# Substitutions in a minibinder against a DUF4258 protein

The target is a DUF4258 domain-containing protein from Gammaproteobacteria.

Target sequence: MKVRKTKKWLAENDHLIHATMQKVASHVQREEGEWVLNTITLEGQDIPFKYKRRRRYKSLNGARVDIVYYPDKEVIARMTFEYMKVVKIALS

Starting binder sequence: EPFSGLTENDYKRIFDYARVPPEQFKKLVSNLKKEELKKVYKYIKERESPKIEEYLKIIEKAIAQ

Backbone model:
């Protein structure tokens, strides 16, 4: 039996989903307090991906991205909606 | 009237969905009351967005129900 080095890291990050070369179908940026809330969608998926930045960046619309995320929930107009919370996103 | 129930933040979040595939927007508006739909319609119409007409039509259909 071989001993693994990554036991703690795997336990802390086993809920993260990694996807590469995903094409961004839409990208909305909206100022919210001191943050800019980013909402994107990926081609082939109908669930939104959300993350915050300290400023506006160039739109990712039509770009391909590598993305790390996990499912989360928010309440809008008294309803619970699922979305994907983005931990990391970068151009492929 | 006094039971609107929508906050300013709710309008902003709903408008964010007016840029995603319309299935999510349809789900959001399908659970709104007619008075809330009229207010959301006005909110979105006052703001420029690509393909805004598609989302305005979705609200119109929901009101007509």
């Amino acid at each position: 039996m071989k001993v693994r080095k990554t036991k703690k890291w795997l336990a802390e990050n086993d809920h993260l989903i990694h996807a590469t070369m995903q094409k961004v179908a839409s990208h909305v940026q909206r100022e919210e307090g001191e943050w800019v809330l980013n909402t994107i969608t990926l081609e082939g998926q109908d669930i939104p991906f959300k993350y915050k930045r300290r400023r506006r960046y160039k739109s990712l619309n039509g770009a391909r991205v590598d993305i790390v995320y996990y499912p989360d929930k928010e309440v809008i107009a008294r309803m619970t909606f699922e979305y994907m919370k983005v931990v990391k996103i970068a151009l492929s | 009237e006094p039971f609107s129930g929508l906050t300013e933040n709710d309008y902003k979040r709903i408008f964010d969905y007016a840029r995603v595939p319309p299935e999510q927007f349809k789900k959001l508006v399908s659970n709104l009351k007619k008075e809330e739909l009229k207010k959301v319609y006005k909110y979105i119409k006052e703001r420029e967005s690509p393909k805004i007409e598609e989302y305005l039509k979705i609200i119109e259909k929901a009101i007509a129900q």

All structures and outcomes described here are a model's predictions, plausible but untested by experiment.

1. Asn31→Thr + Glu36→Asp is predicted to bind worse than the starting design, which serves as the reference until a variant improves on it. Asn31, in binder helix 2, rests against target Met79, and Glu36, in helix 3, forms a salt bridge with target Arg78. The shorter aspartate may not reach that arginine, but the variant has no reliable pose to confirm this.

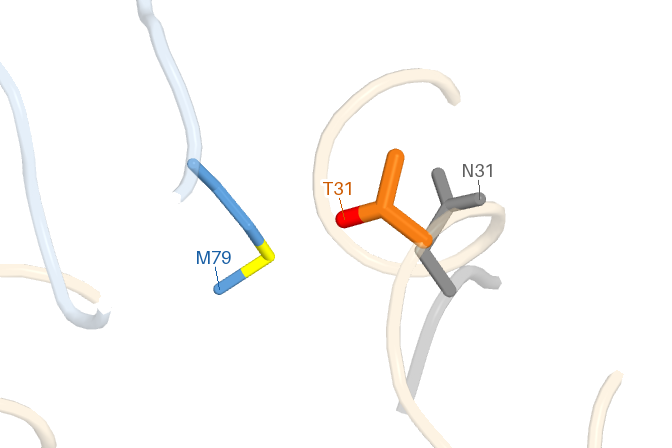
Asn31→Thr near target Met79, with the old side chain gray, the new one orange and the target residue blue. Only one of the repeated predictions is pictured each time, with dashes for its possible hydrogen bonds; the text goes by what most predictions agree on, which may be fewer bonds.

2. With Tyr17→Phe + Glu36→Gln, predicted affinity is lower. Tyr17, in binder helix 1, lies against target Pro48 and Ile76 and hydrogen-bonds to Glu74. Phenylalanine lacks the hydroxyl for that bond, and glutamine lacks the charge that attracts target Arg78. The new contacts are uncertain, and either loss could be responsible.

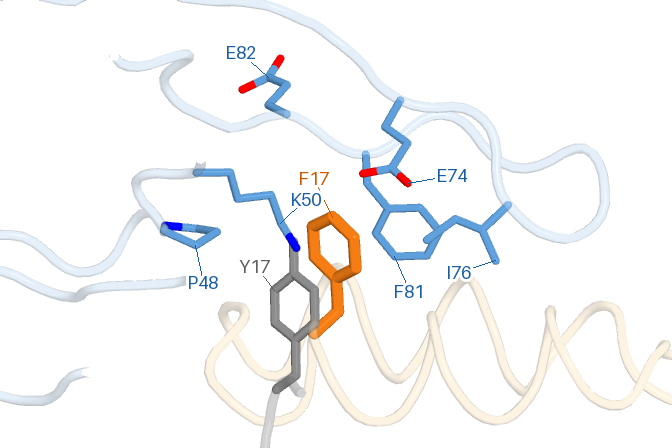
Tyr17→Phe among target residues including Pro48, Glu74 and Ile76.

3. The Gln24→Asp + Glu36→Asp variant is expected to be a weaker binder. Gln24, in helix 2, hydrogen-bonds to the backbone of target Asp46. Although the model cannot place the variant reliably, an aspartate here could repel Asp46, adding to any cost of shortening binder Glu36.

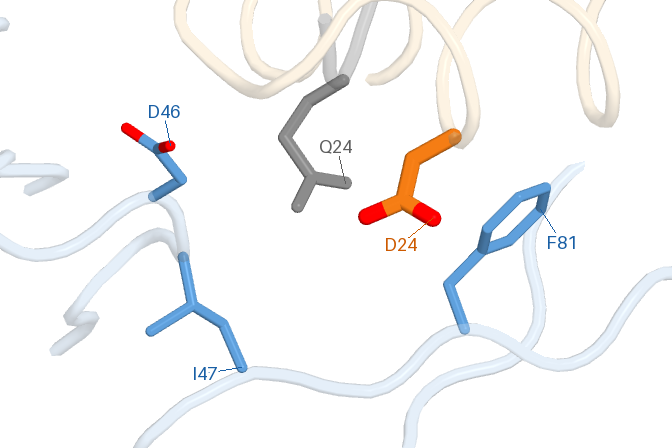
Gln24→Asp with target Asp46, Ile47 and Phe81.

4. Asp16→Ala + Arg19→Lys is predicted to be harmful. In helix 1, Asp16 forms a salt bridge with target Arg30, while Arg19 touches target Val28 and hydrogen-bonds through its backbone to Ser26. Alanine cannot keep the bridge, a plausible cause, though the substitutions are not separated and the new pose is unresolved.

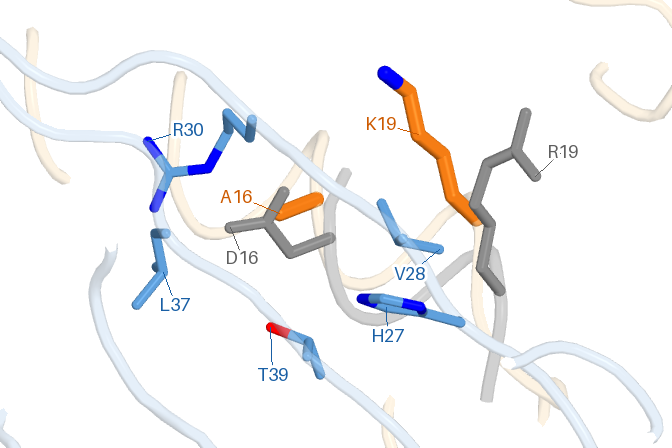
Asp16→Ala + Arg19→Lys near target Val28 and Arg30.

5. Arg13→Lys is predicted to bind better, and this variant becomes the reference. Both side chains reach from helix 1 to target Ile76, but lysine trades a hydrogen bond to the backbone of target Val75 for a salt bridge with Glu74. Its compact charged tip may fit better beside this acidic strand residue.

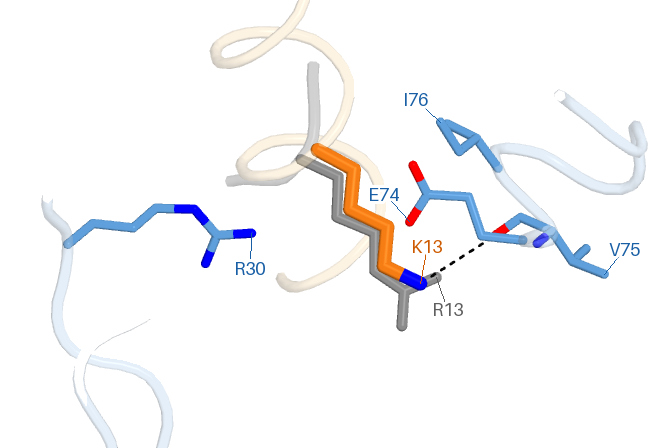
Arg13→Lys with target Arg30, Glu74, Val75 and Ile76.

6. Arg19→Gln is predicted to be harmless but offers no gain, so it is not kept. Glutamine leans on target Val28 as arginine does, which suggests that this contact needs no positive charge.

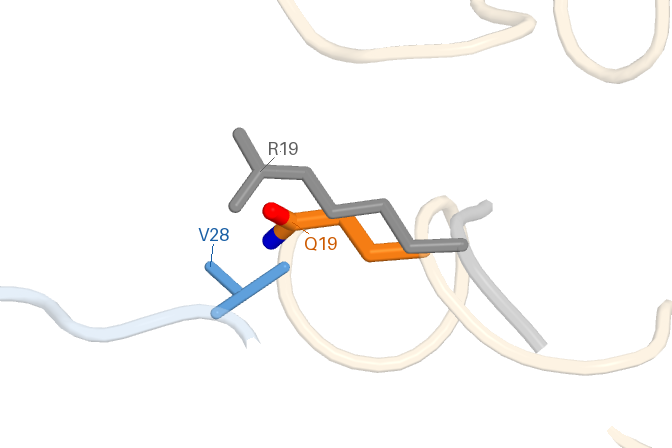
Arg19→Gln beside target Val28.

7. For Leu6→Val + Asp10→Glu, predicted affinity is much lower. Both original residues meet target Ala77: Leu6 touches it from a loop, and Asp10, in helix 1, hydrogen-bonds to its backbone. No dependable pose emerges. Both substitutions preserve chemical character, so side-chain length or shape probably matters at one or both sites.

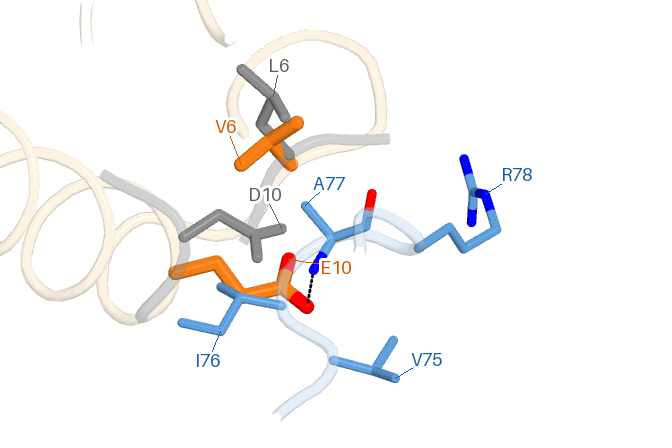
Leu6→Val + Asp10→Glu beside target Val75 through Arg78.

8. Lys39→Gln leaves predicted affinity about the same, and the reference stands. Neither side chain at this helix 3 position makes lasting contact with the target.

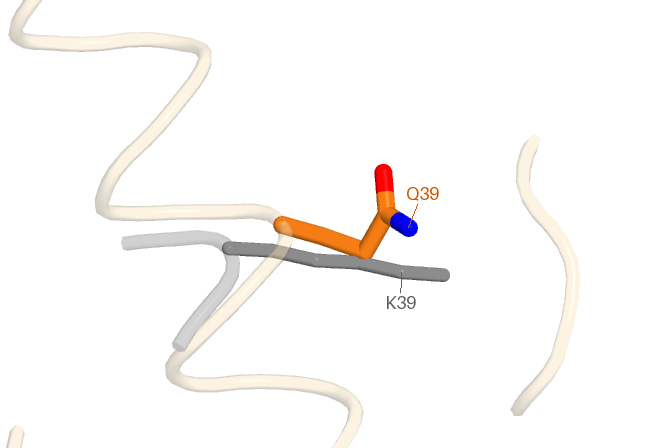
Lys39→Gln, with no target residue near enough to draw.

9. Asp16→Gln + Leu28→Ser is expected to give a much weaker binder. Leu28, in helix 2, covers target Ile76 and Phe81, a hydrophobic patch poorly suited to small, polar serine. Glutamine also removes the charge that pairs with target Arg30. Either change could explain why the model finds no convincing complex.

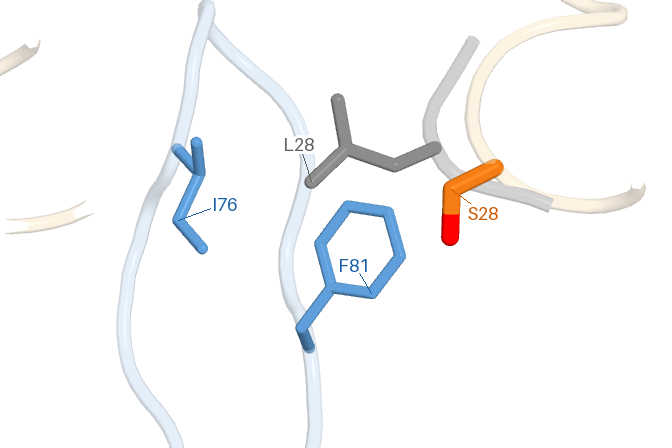
Leu28→Ser, laid onto the earlier design's pose, with target Ile76 and Phe81.

10. Asp10→Ile + Glu23→His is predicted to bind far worse. Glu23, in helix 2, only grazes target Asp46, whereas binder Asp10 makes a hydrogen bond to target Ala77 that an isoleucine side chain cannot. Position 10 is therefore the likelier cause, though the variant's contacts are unknown.

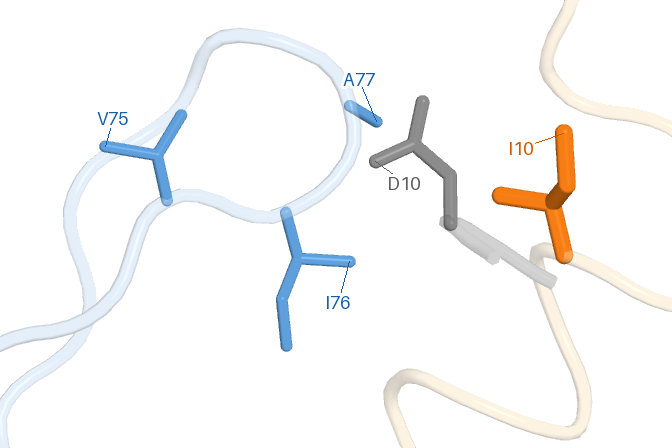
Asp10→Ile with target Val75, Ile76 and Ala77.

11. Lys27→Trp is predicted to be harmful. From helix 2, tryptophan settles against target Phe81, which lysine hardly reaches. Binder Gln24 also gains contact with target Ile47, but binder Leu28 loses target Ile76. The bulky ring may shift the helix, gaining contacts at the expense of a more valuable one.

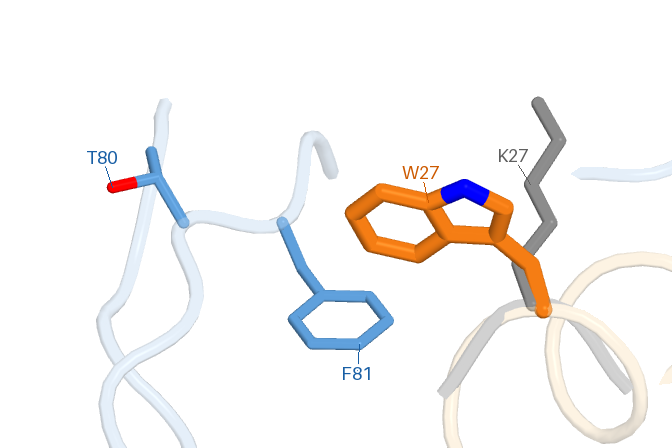
Lys27→Trp beside target Thr80 and Phe81.

12. Val20→Ile + Gln24→Leu is expected to give a much stronger binder, and both substitutions enter the reference. In the loop after helix 1, Ile20 keeps valine's contact with target Thr41 and adds Ser26. Where Gln24 only brushes target Asp46 and Phe81, Leu24 nestles against Asp46, Ile47 and Pro48. Better burial of nonpolar surface is a likely explanation, though each substitution's share is unknown.

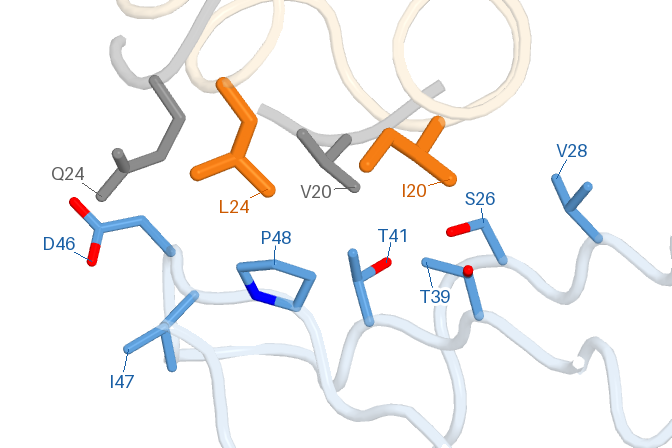
Val20→Ile + Gln24→Leu near target Ser26, Thr41, Asp46, Ile47 and Pro48.

13. Arg19→Gln, made on this new reference, leaves predicted affinity essentially unchanged and is not adopted. Contact with target Val28 persists. Glutamine removes a positive charge close to target Arg30, but that repulsion apparently costs little.

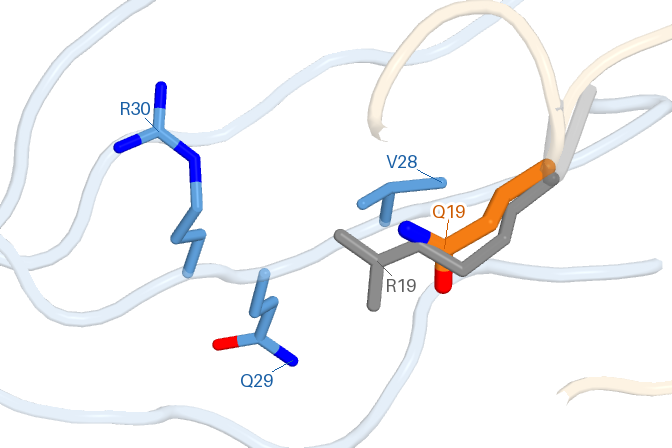
Arg19→Gln with target Val28, Gln29 and Arg30.

14. Asp16→Tyr + Leu24→Met is predicted to be very harmful. Tyrosine replaces the charged partner of target Arg30 with a large neutral ring, and flexible methionine may fit target Asp46, Ile47 and Pro48 less well than leucine. Without a trustworthy pose, both explanations remain open.

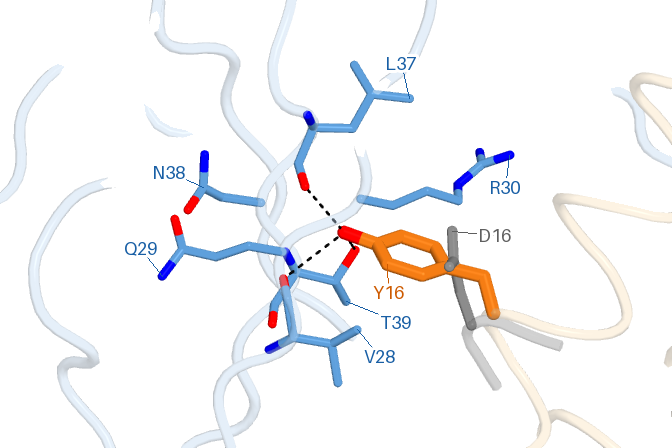
Asp16→Tyr near target Val28, Arg30, Leu37 and Thr39.

15. With Asn31→Thr + Lys39→Gln, predicted affinity is higher, and both are carried forward. Binder position 31 switches from target Met79 to Phe81, whose ring may suit threonine's methyl group. Position 39 still has no stable target contact, and its substitution alone is neutral in variant 8, so Thr31 is the likelier contributor. This also casts suspicion on Glu36→Asp in variant 1, although the backgrounds differ.

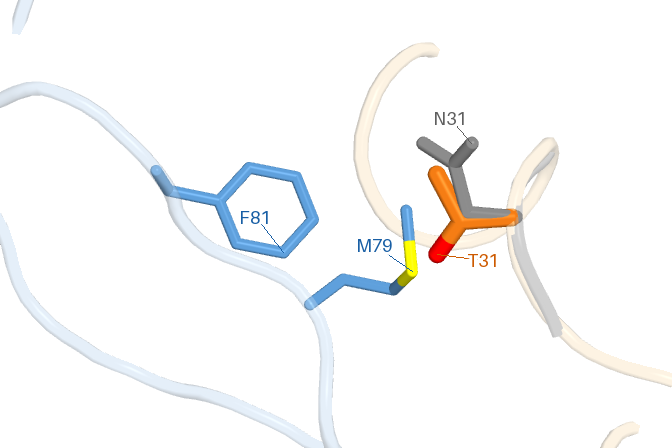
Asn31→Thr with target Met79 and Phe81.

16. Glu36→Asp + Tyr55→Phe is predicted to bind worse. Binder Ile20 regains contact with target Ser26, absent from the current reference, but Asp36 loses the salt bridge to target Arg78. Position 55, in helix 4, has no steady target partner before or after. Insufficient reach at position 36 would fit variants 1 and 3 too, though an effect of Phe55 on the fold cannot be excluded.

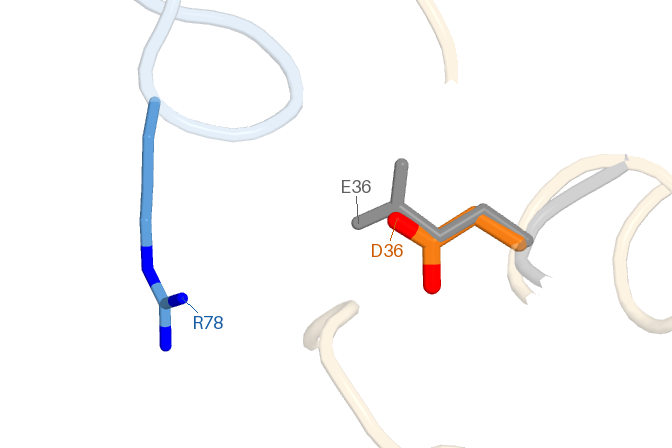
Glu36→Asp beside target Arg78.

17. The Leu6→Ala + Leu28→Tyr variant is expected to be a far weaker binder. Alanine offers less surface to target Ala77, and tyrosine may be too large or polar for leucine's place against target Ile76 and Phe81. The pose is too uncertain to distinguish these effects.

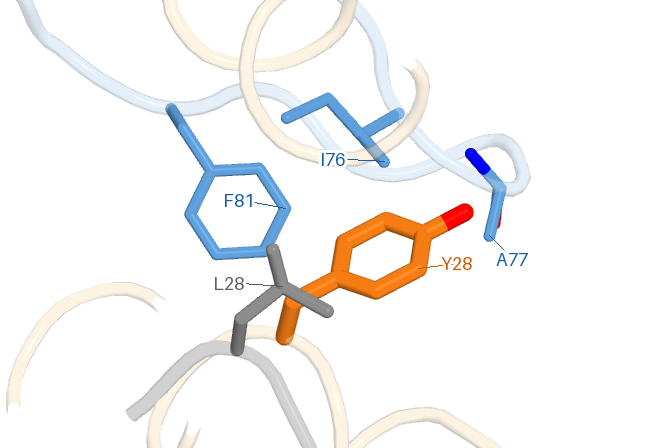
Leu28→Tyr, laid onto the earlier design's pose, with target Ile76, Ala77 and Phe81.

18. Lys12→Gln + Asp16→Gly sharply lowers predicted affinity. Both helix 1 residues lie against target Arg30, with Asp16 forming a salt bridge to it and Lys12 another to target Glu32. The variant, which cannot be placed with confidence, lacks both charges, and glycine may also loosen the helix.

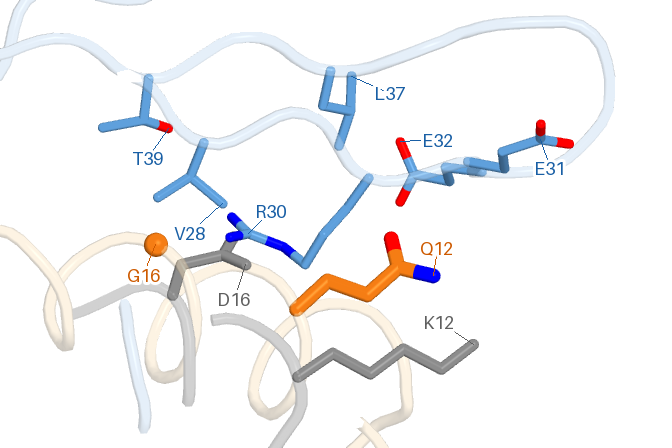
Lys12→Gln + Asp16→Gly near target Arg30 and Glu32.

19. Lys13→Thr + Arg19→Val is predicted to bind much worse. In the reference, Lys13 pairs with target Glu74, touches Ile76 and now also hydrogen-bonds to the Val75 backbone, while binder Arg19 rests on target Val28. The new contacts are unresolved, but threonine lacks lysine's reach and charge, and two β-branched residues may destabilize helix 1.

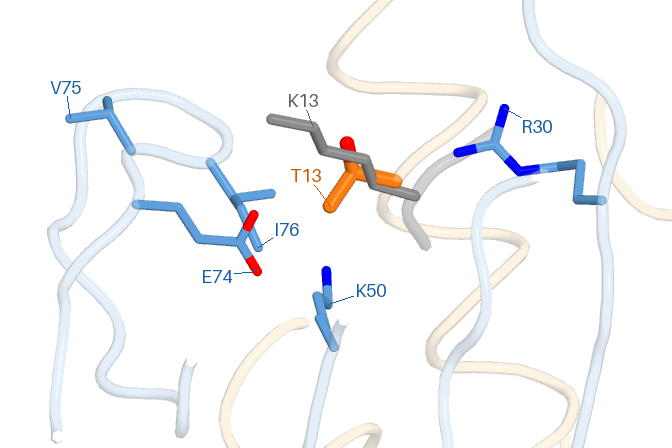
Lys13→Thr near target Glu74, Val75 and Ile76.

The best design overall is variant 15, which carries Arg13→Lys + Val20→Ile + Gln24→Leu + Asn31→Thr + Lys39→Gln and is predicted to bind far better than the starting design, with a confidently modelled interface.

Final binder sequence: EPFSGLTENDYKKIFDYARIPPELFKKLVSTLKKEELKQVYKYIKERESPKIEEYLKIIEKAIAQ

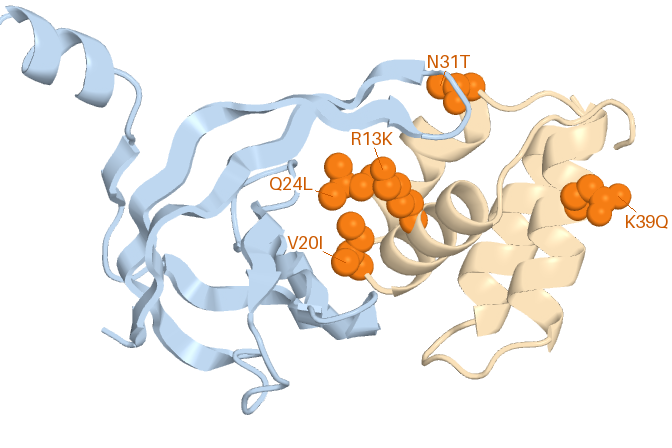
The final complex, with the target pale blue, the binder pale orange and side chains that differ from the start as orange spheres.

Against this target, the predictions favor medium-sized aliphatic side chains on the nonpolar surface: binder Leu24 against target Ile47 and Pro48, Leu28 against Ile76 and Phe81, Ile20 against Thr41, and Leu6 against Ala77. Binder Thr31 extends the cover over target Phe81, and binder Tyr17 offers a ring to target Pro48 and Ile76 and a hydroxyl to Glu74.

Around these, the predictions favor complementary charges of suitable length: binder Lys13 for target Glu74, Asp16 for Arg30, Lys12 for Glu32, and Glu36 for Arg78, with binder Asp10 hydrogen-bonding to the target backbone at Ala77. Binder positions 19 and 39 tolerate glutamine.

The predictions argue against tryptophan at binder position 27, and against neutralizing Asp16, shortening or neutralizing Glu36, replacing Asp10, shrinking Leu6, or putting a small polar or bulky aromatic residue at 28. Only the first of these warnings comes from a single substitution; the rest are inferred from pairs.